The binder covers a patch of dihydrofolate reductase from Bacillota where two helical stretches and their neighbouring loops present leucine, proline and aromatic side chains among lysines and other polar groups. It is a 69-residue minibinder with three helices. All structures and binding changes here are computed, and none is measured in the lab.

Target sequence: MKLTLIVATDKNFGIGINGDMLFYIGDDLKRFKELTMDNIVIMGRRTFEALPNSKELPNRTNIVLSRNKLDLKEGISVSSIDELEDKLGEINPNKEKEEFLIGGGNLVNTLWNYIDKALITIVNKGYEEVDTHIPNLFNDENFEVVSESEEFFDDKNQLKYKFYEFKRRV

Starting binder: LLRRPPTPAERREAFEYIVYNGGDERDPEGVRALAEKHRGEGDDTERARVLIATLEVLARELEAERARR

Predicted complex (target, then binder):
Amino acid sequence: MKLTLIVATDKNFGIGINGDMLFYIGDDLKRFKELTMDNIVIMGRRTFEALPNSKELPNRTNIVLSRNKLDLKEGISVSSIDELEDKLGEINPNKEKEEFLIGGGNLVNTLWNYIDKALITIVNKGYEEVDTHIPNLFNDENFEVVSESEEFFDDKNQLKYKFYEFKRRV
Amino acid sequence: LLRRPPTPAERREAFEYIVYNGGDERDPEGVRALAEKHRGEGDDTERARVLIATLEVLARELEAERARR
Repeated sequence: MKLTLIVATDKNFGIGINGDMLFYIGDDLKRFKELTMDNIVIMGRRTFEALPNSKELPNRTNIVLSRNKLDLKEGISVSSIDELEDKLGEINPNKEKEEFLIGGGNLVNTLWNYIDKALITIVNKGYEEVDTHIPNLFNDENFEVVSESEEFFDDKNQLKYKFYEFKRRV
Repeated sequence: LLRRPPTPAERREAFEYIVYNGGDERDPEGVRALAEKHRGEGDDTERARVLIATLEVLARELEAERARR
């Protein structure tokens, strides 16, 4: 199982405060949609419930990992890492679709060793009140930066940010 | 309609809804269409009502912004 992590962080790899995202950047959200469209998205229960009106993301295969199975209208509920791996082998046997891990922080940390690629939006601001982090990919010797964008500016939030791609070293 | 301004969290949810449903958050007519589509689904929960009302607020804000330019 090789997963692509896709998340937005502050400059300290913080991703949330009390279950909420730190910021919303419109072009980042559109990038997320474009990258994940027609692929597989994997999330924890709290991340699913935080989606607009607790509905599956449209035009993507939604998998929710939760110890207690959810009654999903169109998505797939799995209750263990083994069940997730079996389900991915069933629905994506040829790996033609990309398998995105989208959050939350507990699930990202639980599945860290399965992450082969990370598409990270990093805002150039630290938030002190952050209570949820992922590991610092710049300091992880198992990962290397393979792409770094130019710096962008989000007028609405007055935030500078970059897109990074990290790849697990072979 | 909300009798109060949407909270930051409510604005984020509406924005995500617009983007995830292929909408353009700068298009007030499109945002209103999404509000009407969601209303037509018959979900009468508080969360659904707040989402619909927030989409309508966003559309009005976009119309006002367009009028100033």

Each mutant is built on and compared with the baseline, the best design so far. Mutations always refer to the binder.

Does the R12F, R47K mutant lose affinity for the target?

Prediction: Yes, it loses affinity, and its pose is uncertain. In the baseline, Arg12 forms a salt bridge with target Asp20 and rests against Tyr24, while Arg47 hydrogen bonds to target Ser54 and the backbone of Glu49 and Leu51. Phenylalanine has no charge and lysine offers fewer hydrogen bonds, so either could be responsible.

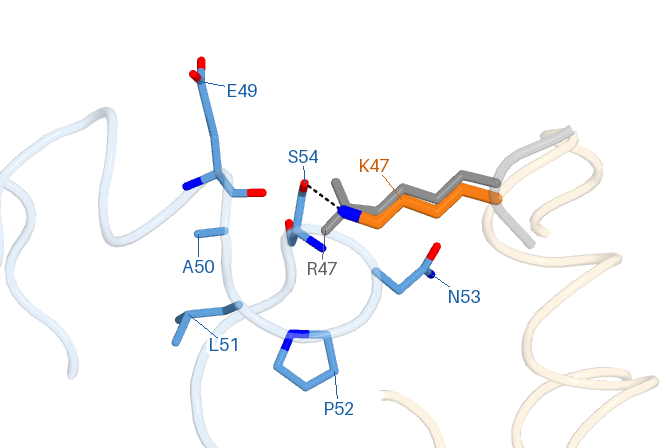
R47K beside target Glu49, Leu51, Asn53 and Ser54, with the old side chain gray, the new one orange and target residues blue. In every panel, a dashed line is a polar contact in that particular model; a bond that most other predictions lack is treated as absent in the text.

What is the verdict on Y20I with E25M?

Prediction: Very detrimental, with no reliable placement of the binder. Tyr20, on the first helix, lies against target Leu29, Phe32, Pro52 and Leu57, and Glu25, in the following loop, pairs with target Lys30. Isoleucine may underfill that hydrophobic site, and methionine cannot form the salt bridge.

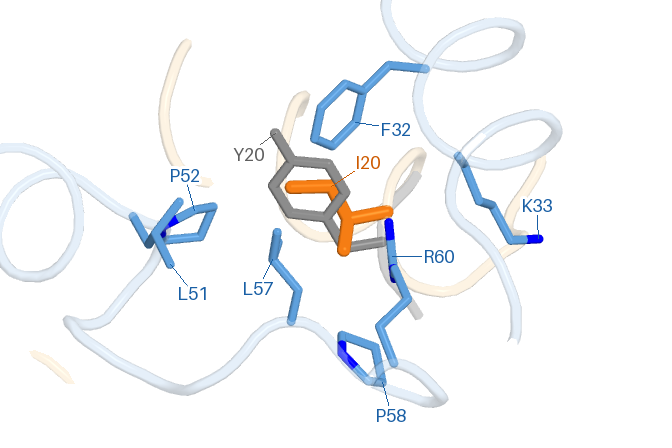
Y20I among target Phe32, Pro52 and Leu57.

Does A48I help or hurt?

Prediction: It hurts badly, leaving the pose in doubt. Ala48, on the third helix, only grazes target Asn53. A bulky, branched side chain may not fit so near that loop.

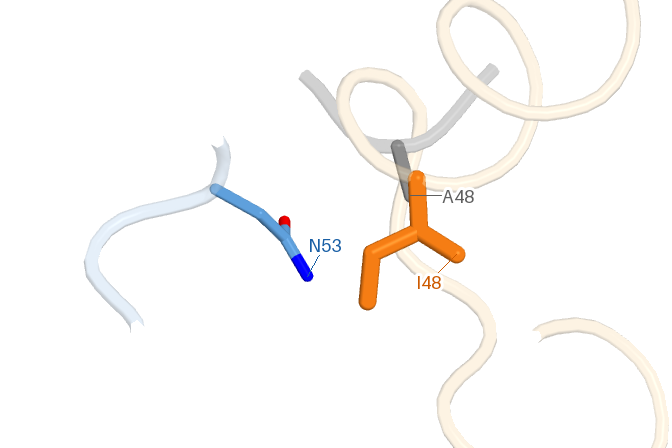
A48I next to target Asn53.

Briefly, what does H38L do to binding?

Prediction: It improves binding. His38, on the second helix, hydrogen bonds to target Asn53, whereas leucine just brushes Asn53 and Lys55. That bond appears dispensable, though the contacts do not explain the gain. H38L joins the baseline.

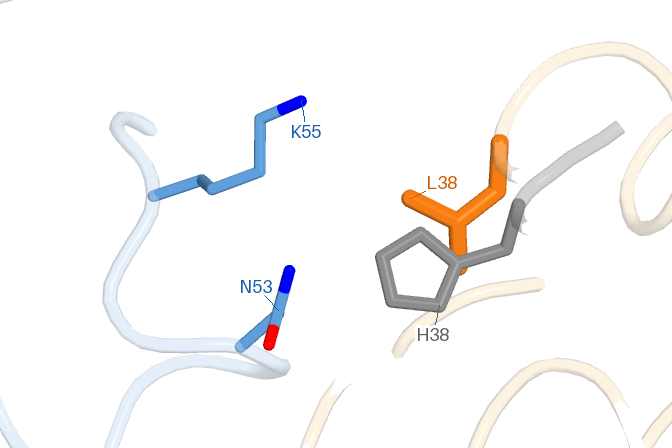
H38L near target Asn53 and Lys55.

How would you describe the impact of P8E with N21F?

Prediction: Positive, most likely. Asn21, on the first helix, contacts target Pro58, and phenylalanine extends this to Lys55. Binder Tyr17 and the Val19 backbone gain hydrogen bonds to target Lys55 and Lys33 respectively, while binder backbone bonds to target Arg60 and Asn53 disappear. Glu8 skims target Tyr24, where proline makes no steady contact. The ring's broader packing is a plausible but unisolated cause, and both mutations are kept.

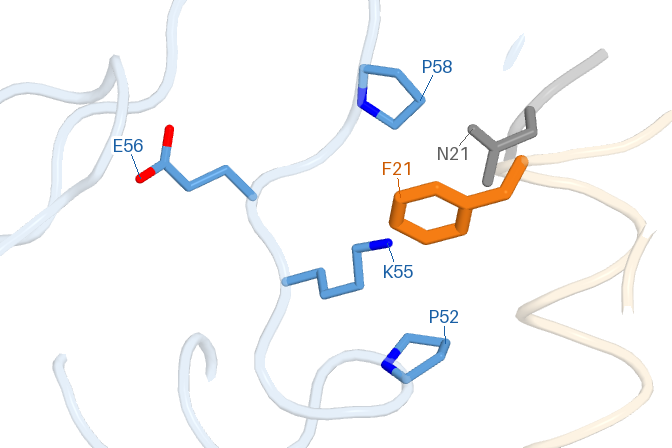
N21F beside target Pro52, Lys55, Glu56 and Pro58.

Does the A48L mutant lose affinity?

Prediction: Yes, affinity falls. Leucine presses on target Asn53 more than alanine does, but binder Asp43 and Leu51 lose their hold on that residue, and Tyr17 loses its bond to target Lys55. Together with A48I, this suggests that bulk here displaces useful neighbours.

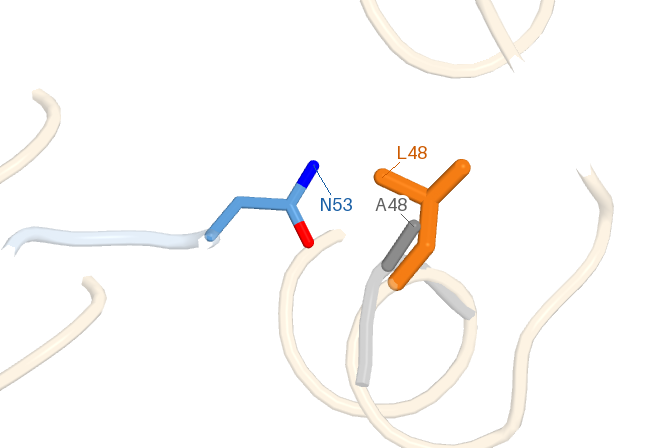
A48L against target Asn53.

What is the verdict on E13Y?

Prediction: Strongly detrimental, and no dependable pose emerges. Glu13, on the first helix, lies against target Pro52 and hydrogen bonds to the Asn53 backbone. Tyrosine's rigid ring probably cannot reproduce that fit.

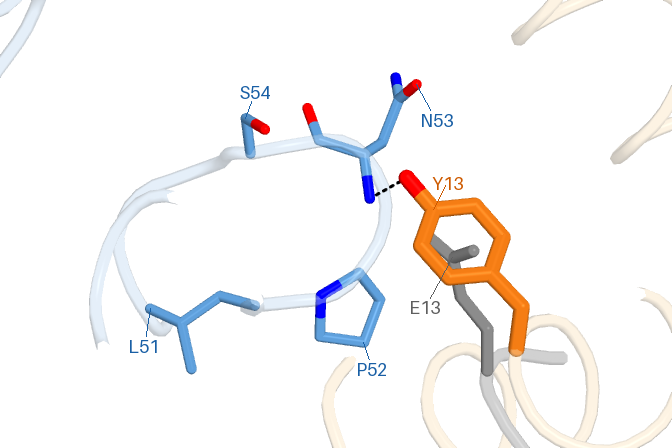
E13Y by target Pro52 and Asn53.

Does F21M help or hurt?

Prediction: It hurts. Methionine keeps the contact with target Pro58 but gives up Lys55, which also loses its bond to binder Tyr17. A flat ring seems to support the lysine's hydrocarbon stem better than a flexible chain does.

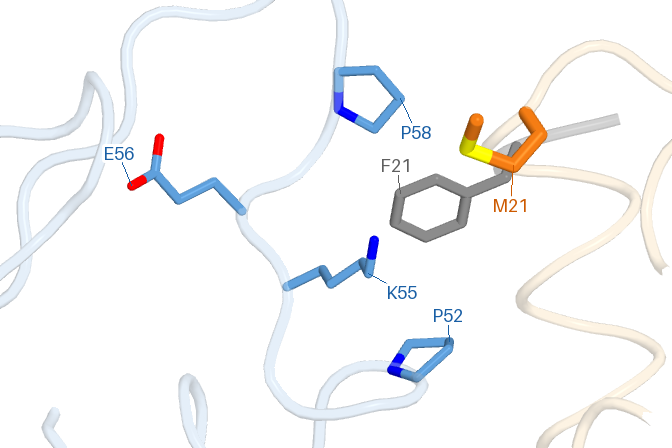
F21M near target Lys55 and Pro58.

Briefly, what do G22Q and E41R do to binding?

Prediction: They impair it severely. Glu41, on the second helix, forms a salt bridge with target Lys55. Arginine puts a positive charge there instead, and the bond from binder Tyr17 goes too. In the first loop, Gln22 makes only glancing contacts, as glycine does, and binder Glu8 gains a salt bridge with target Lys156. Repulsion is the likeliest cause, though losing a flexible glycine may contribute.

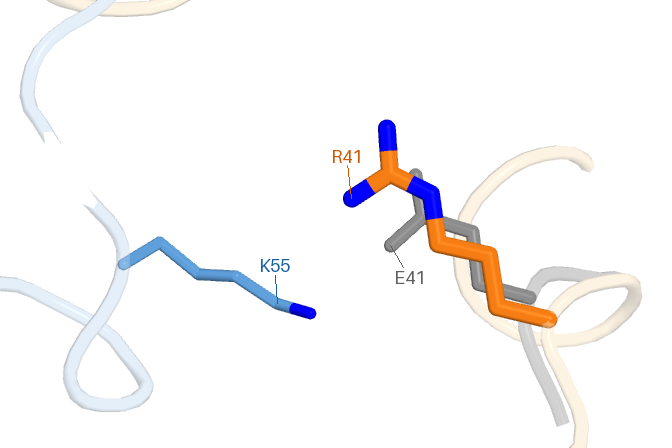
E41R facing target Lys55.

How would you describe the impact of F15K?

Prediction: Negligible, most likely. Phe15, on the first helix, covers target Tyr24, Gly26 and Leu29. Lysine retains only Tyr24 and approaches the like-charged Lys156. New packing by binder Glu16 on target Tyr24 and binder Tyr17 on target Lys55 may compensate. The baseline keeps Phe15.

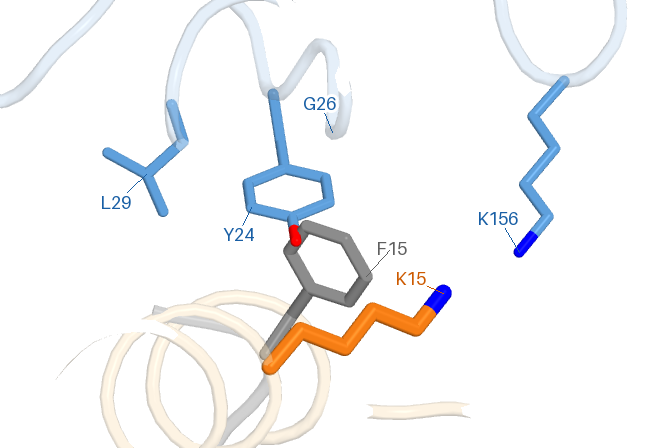
F15K with target Tyr24, Gly26, Leu29 and Lys156.

Does the R12H, F21K mutant lose affinity?

Prediction: Yes, a great deal. His12 rests on target Tyr24 just as arginine does, but Lys21 leaves target Lys55 and hardly reaches Pro58. Binder Tyr17 and Glu41 both release Lys55, although Arg47 gains a bond to the target Ala50 backbone. Trading the ring for a positive charge is the likelier cause, but R12H cannot be excluded.

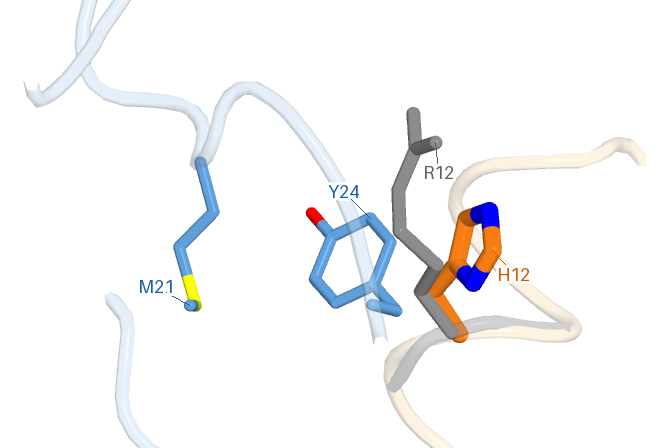
R12H near target Met21 and Tyr24.

What is the verdict on E16M with Y20W?

Prediction: Beneficial. Met16 keeps glutamate's contacts with target Leu29 and Pro52 and adds target Met21, an uncharged match for those nonpolar neighbours. Trp20 retains target Phe32, Pro52 and Leu57, trades Lys33 for Leu29, and hydrogen bonds to the Leu29 backbone. Binder Tyr17 and Phe21 also pack more widely. Fuller hydrophobic coverage probably explains the gain, and both mutations enter the baseline with the credit undivided.

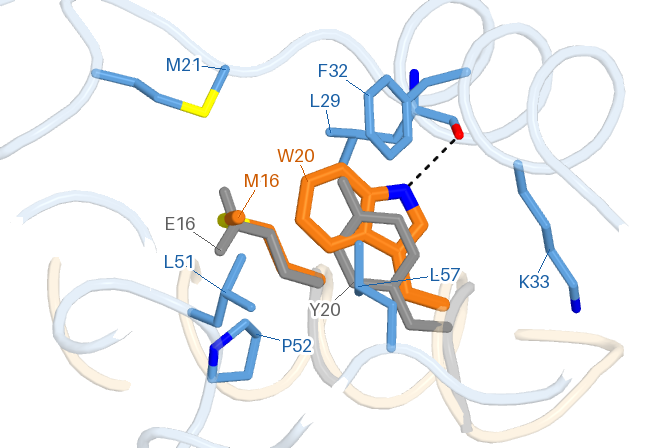
Y20W and E16M among target Met21, Leu29, Phe32, Pro52 and Leu57.

Does F15Y with L51Q help or hurt?

Prediction: It hurts greatly. Tyr15 touches target Gly26 and Leu29 as phenylalanine does. On the third helix, Gln51 replaces leucine's packing on target Asn53 with a hydrogen bond. Meanwhile binder Asp43, Tyr17 and Trp20 lose their links to target Asn53, Lys55 and Pro52 respectively. Since position 15 tolerates lysine, L51Q is the stronger suspect, though it is not tested alone.

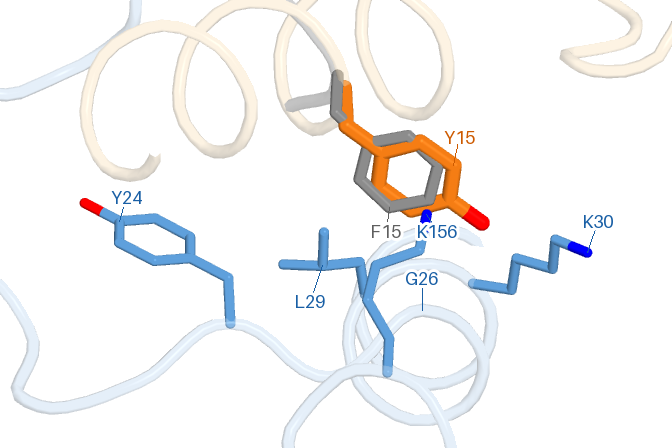
F15Y beside target Tyr24, Gly26 and Leu29.

Briefly, what does R26H do to binding?

Prediction: Essentially nothing. Neither side chain at this loop position steadily touches the target. Small shifts elsewhere, including a regained salt bridge from binder Arg12 to target Asp20 and lost packing of binder Tyr17 on target Lys55, seem to balance out. The baseline stands.

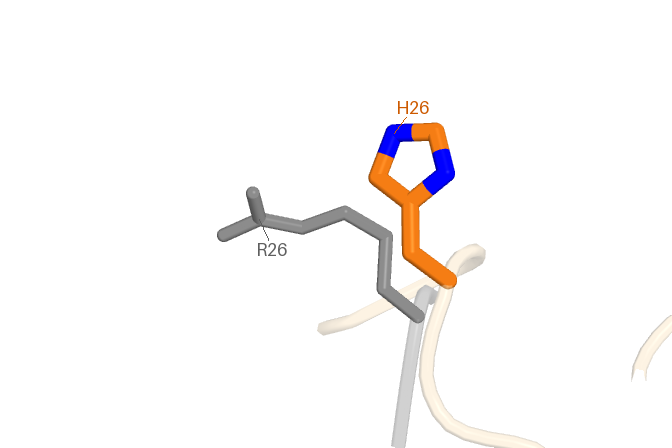
R26H, with no target residue close enough to draw.

How would you describe the impact of E25D with E36R?

Prediction: Probably negligible. The shorter Asp25 preserves the salt bridge to target Lys30, and position 36, on the second helix, stays clear of the target with either charge. Neither mutation is adopted.

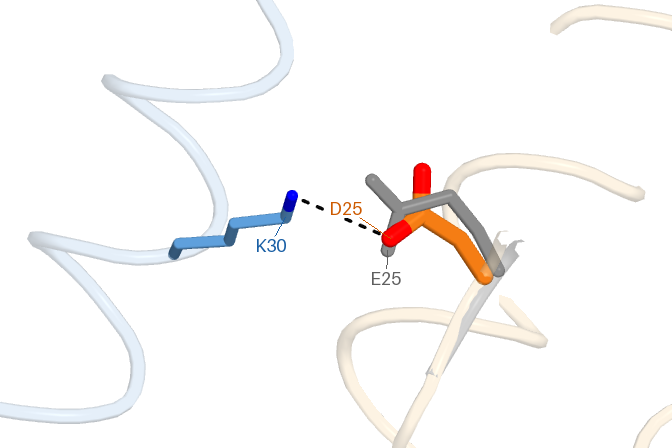
E25D opposite target Lys30.

Does the D44T, R69Q mutant lose affinity?

Prediction: No, affinity is about the same. One position is in a loop and the other at the binder's tail, and neither has steady target contact before or after. The baseline is unchanged.

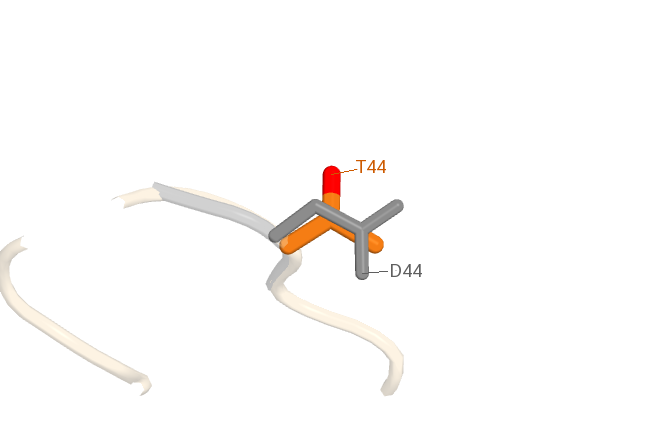
D44T, with no target residue near enough to show.

What is the verdict on V19L with W20Y?

Prediction: Detrimental. Leu19, on the first helix, keeps valine's contacts with target Leu29, Lys30 and Lys33. Tyr20 picks up target Lys33 but loses Pro52 and the bond to the Leu29 backbone, and binder Phe21 slips off target Leu57. This suggests tryptophan fits better, although the larger residue at 19 may share responsibility.

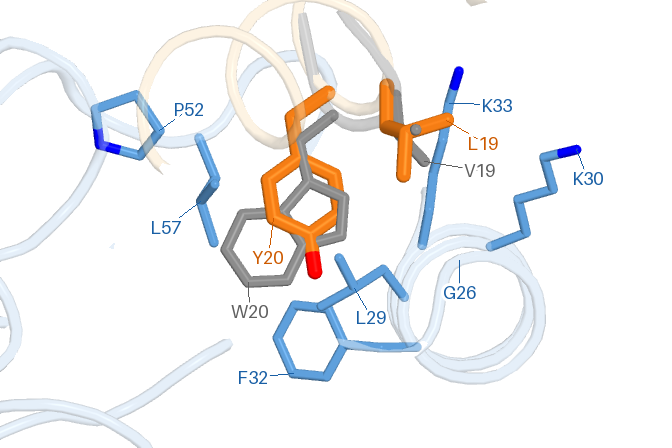
W20Y and V19L among target Leu29, Lys30, Phe32, Pro52 and Leu57.

Does V19R help or hurt?

Prediction: It hurts. Arginine stays on target Leu29 and bonds to the Gly26 backbone, but gives up Lys30 and Lys33. Binder Met16 leaves target Leu29, and binder Glu25 loses its salt bridge to target Lys30. A long, positive side chain seems ill suited beside these lysines.

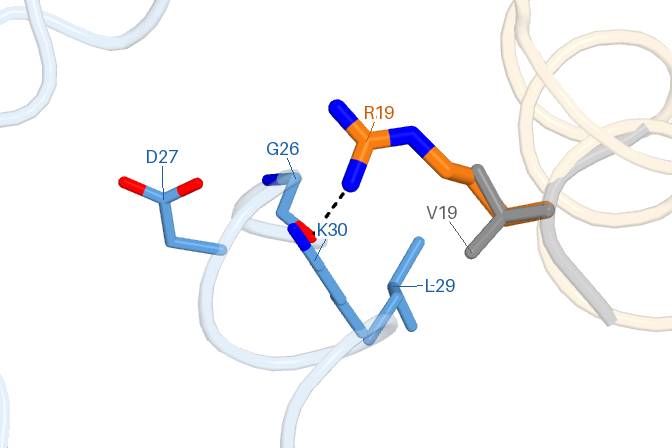
V19R near target Gly26, Leu29 and Lys30.

Which design comes out best?

The one carrying P8E, E16M, Y20W, N21F and H38L. It is predicted to bind far better than the start, with a confidently modelled interface.

Final binder: LLRRPPTEAERREAFMYIVWFGGDERDPEGVRALAEKLRGEGDDTERARVLIATLEVLARELEAERARR

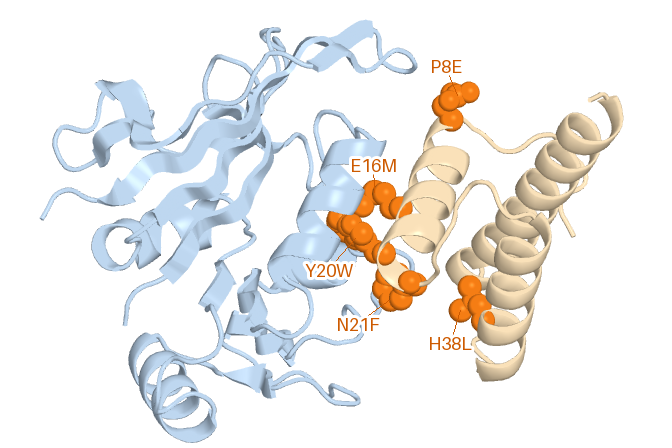
The final complex, with the target pale blue, the binder pale orange and the side chains that differ from the start as orange spheres.

What does this target want from a binder?

The predictions favor a hydrophobic face on the first helix. Trp20 fills the site lined by target Leu29, Phe32, Pro52 and Leu57, with Met16 and a compact Val19 alongside, while aromatic Phe21 spreads over target Pro52 and the loop from Lys55 to Pro58. Around this core, they favor acids at binder positions 25 and 41 facing target Lys30 and Lys55, Tyr17 bonded to that same Lys55, and Glu13, Asp43 and Arg47 bonded to the target stretch from Glu49 to Ser54. Near target Asn53, they prefer a small Ala48, leucine at 38 and probably leucine at 51.

Binder positions 15, 26, 36, 44 and 69 appear more forgiving. The predictions argue against bulk at 48, tyrosine at 13, smaller side chains at 20 or 21, and positive charge at 19, 21 or 41, where the target already presents lysines.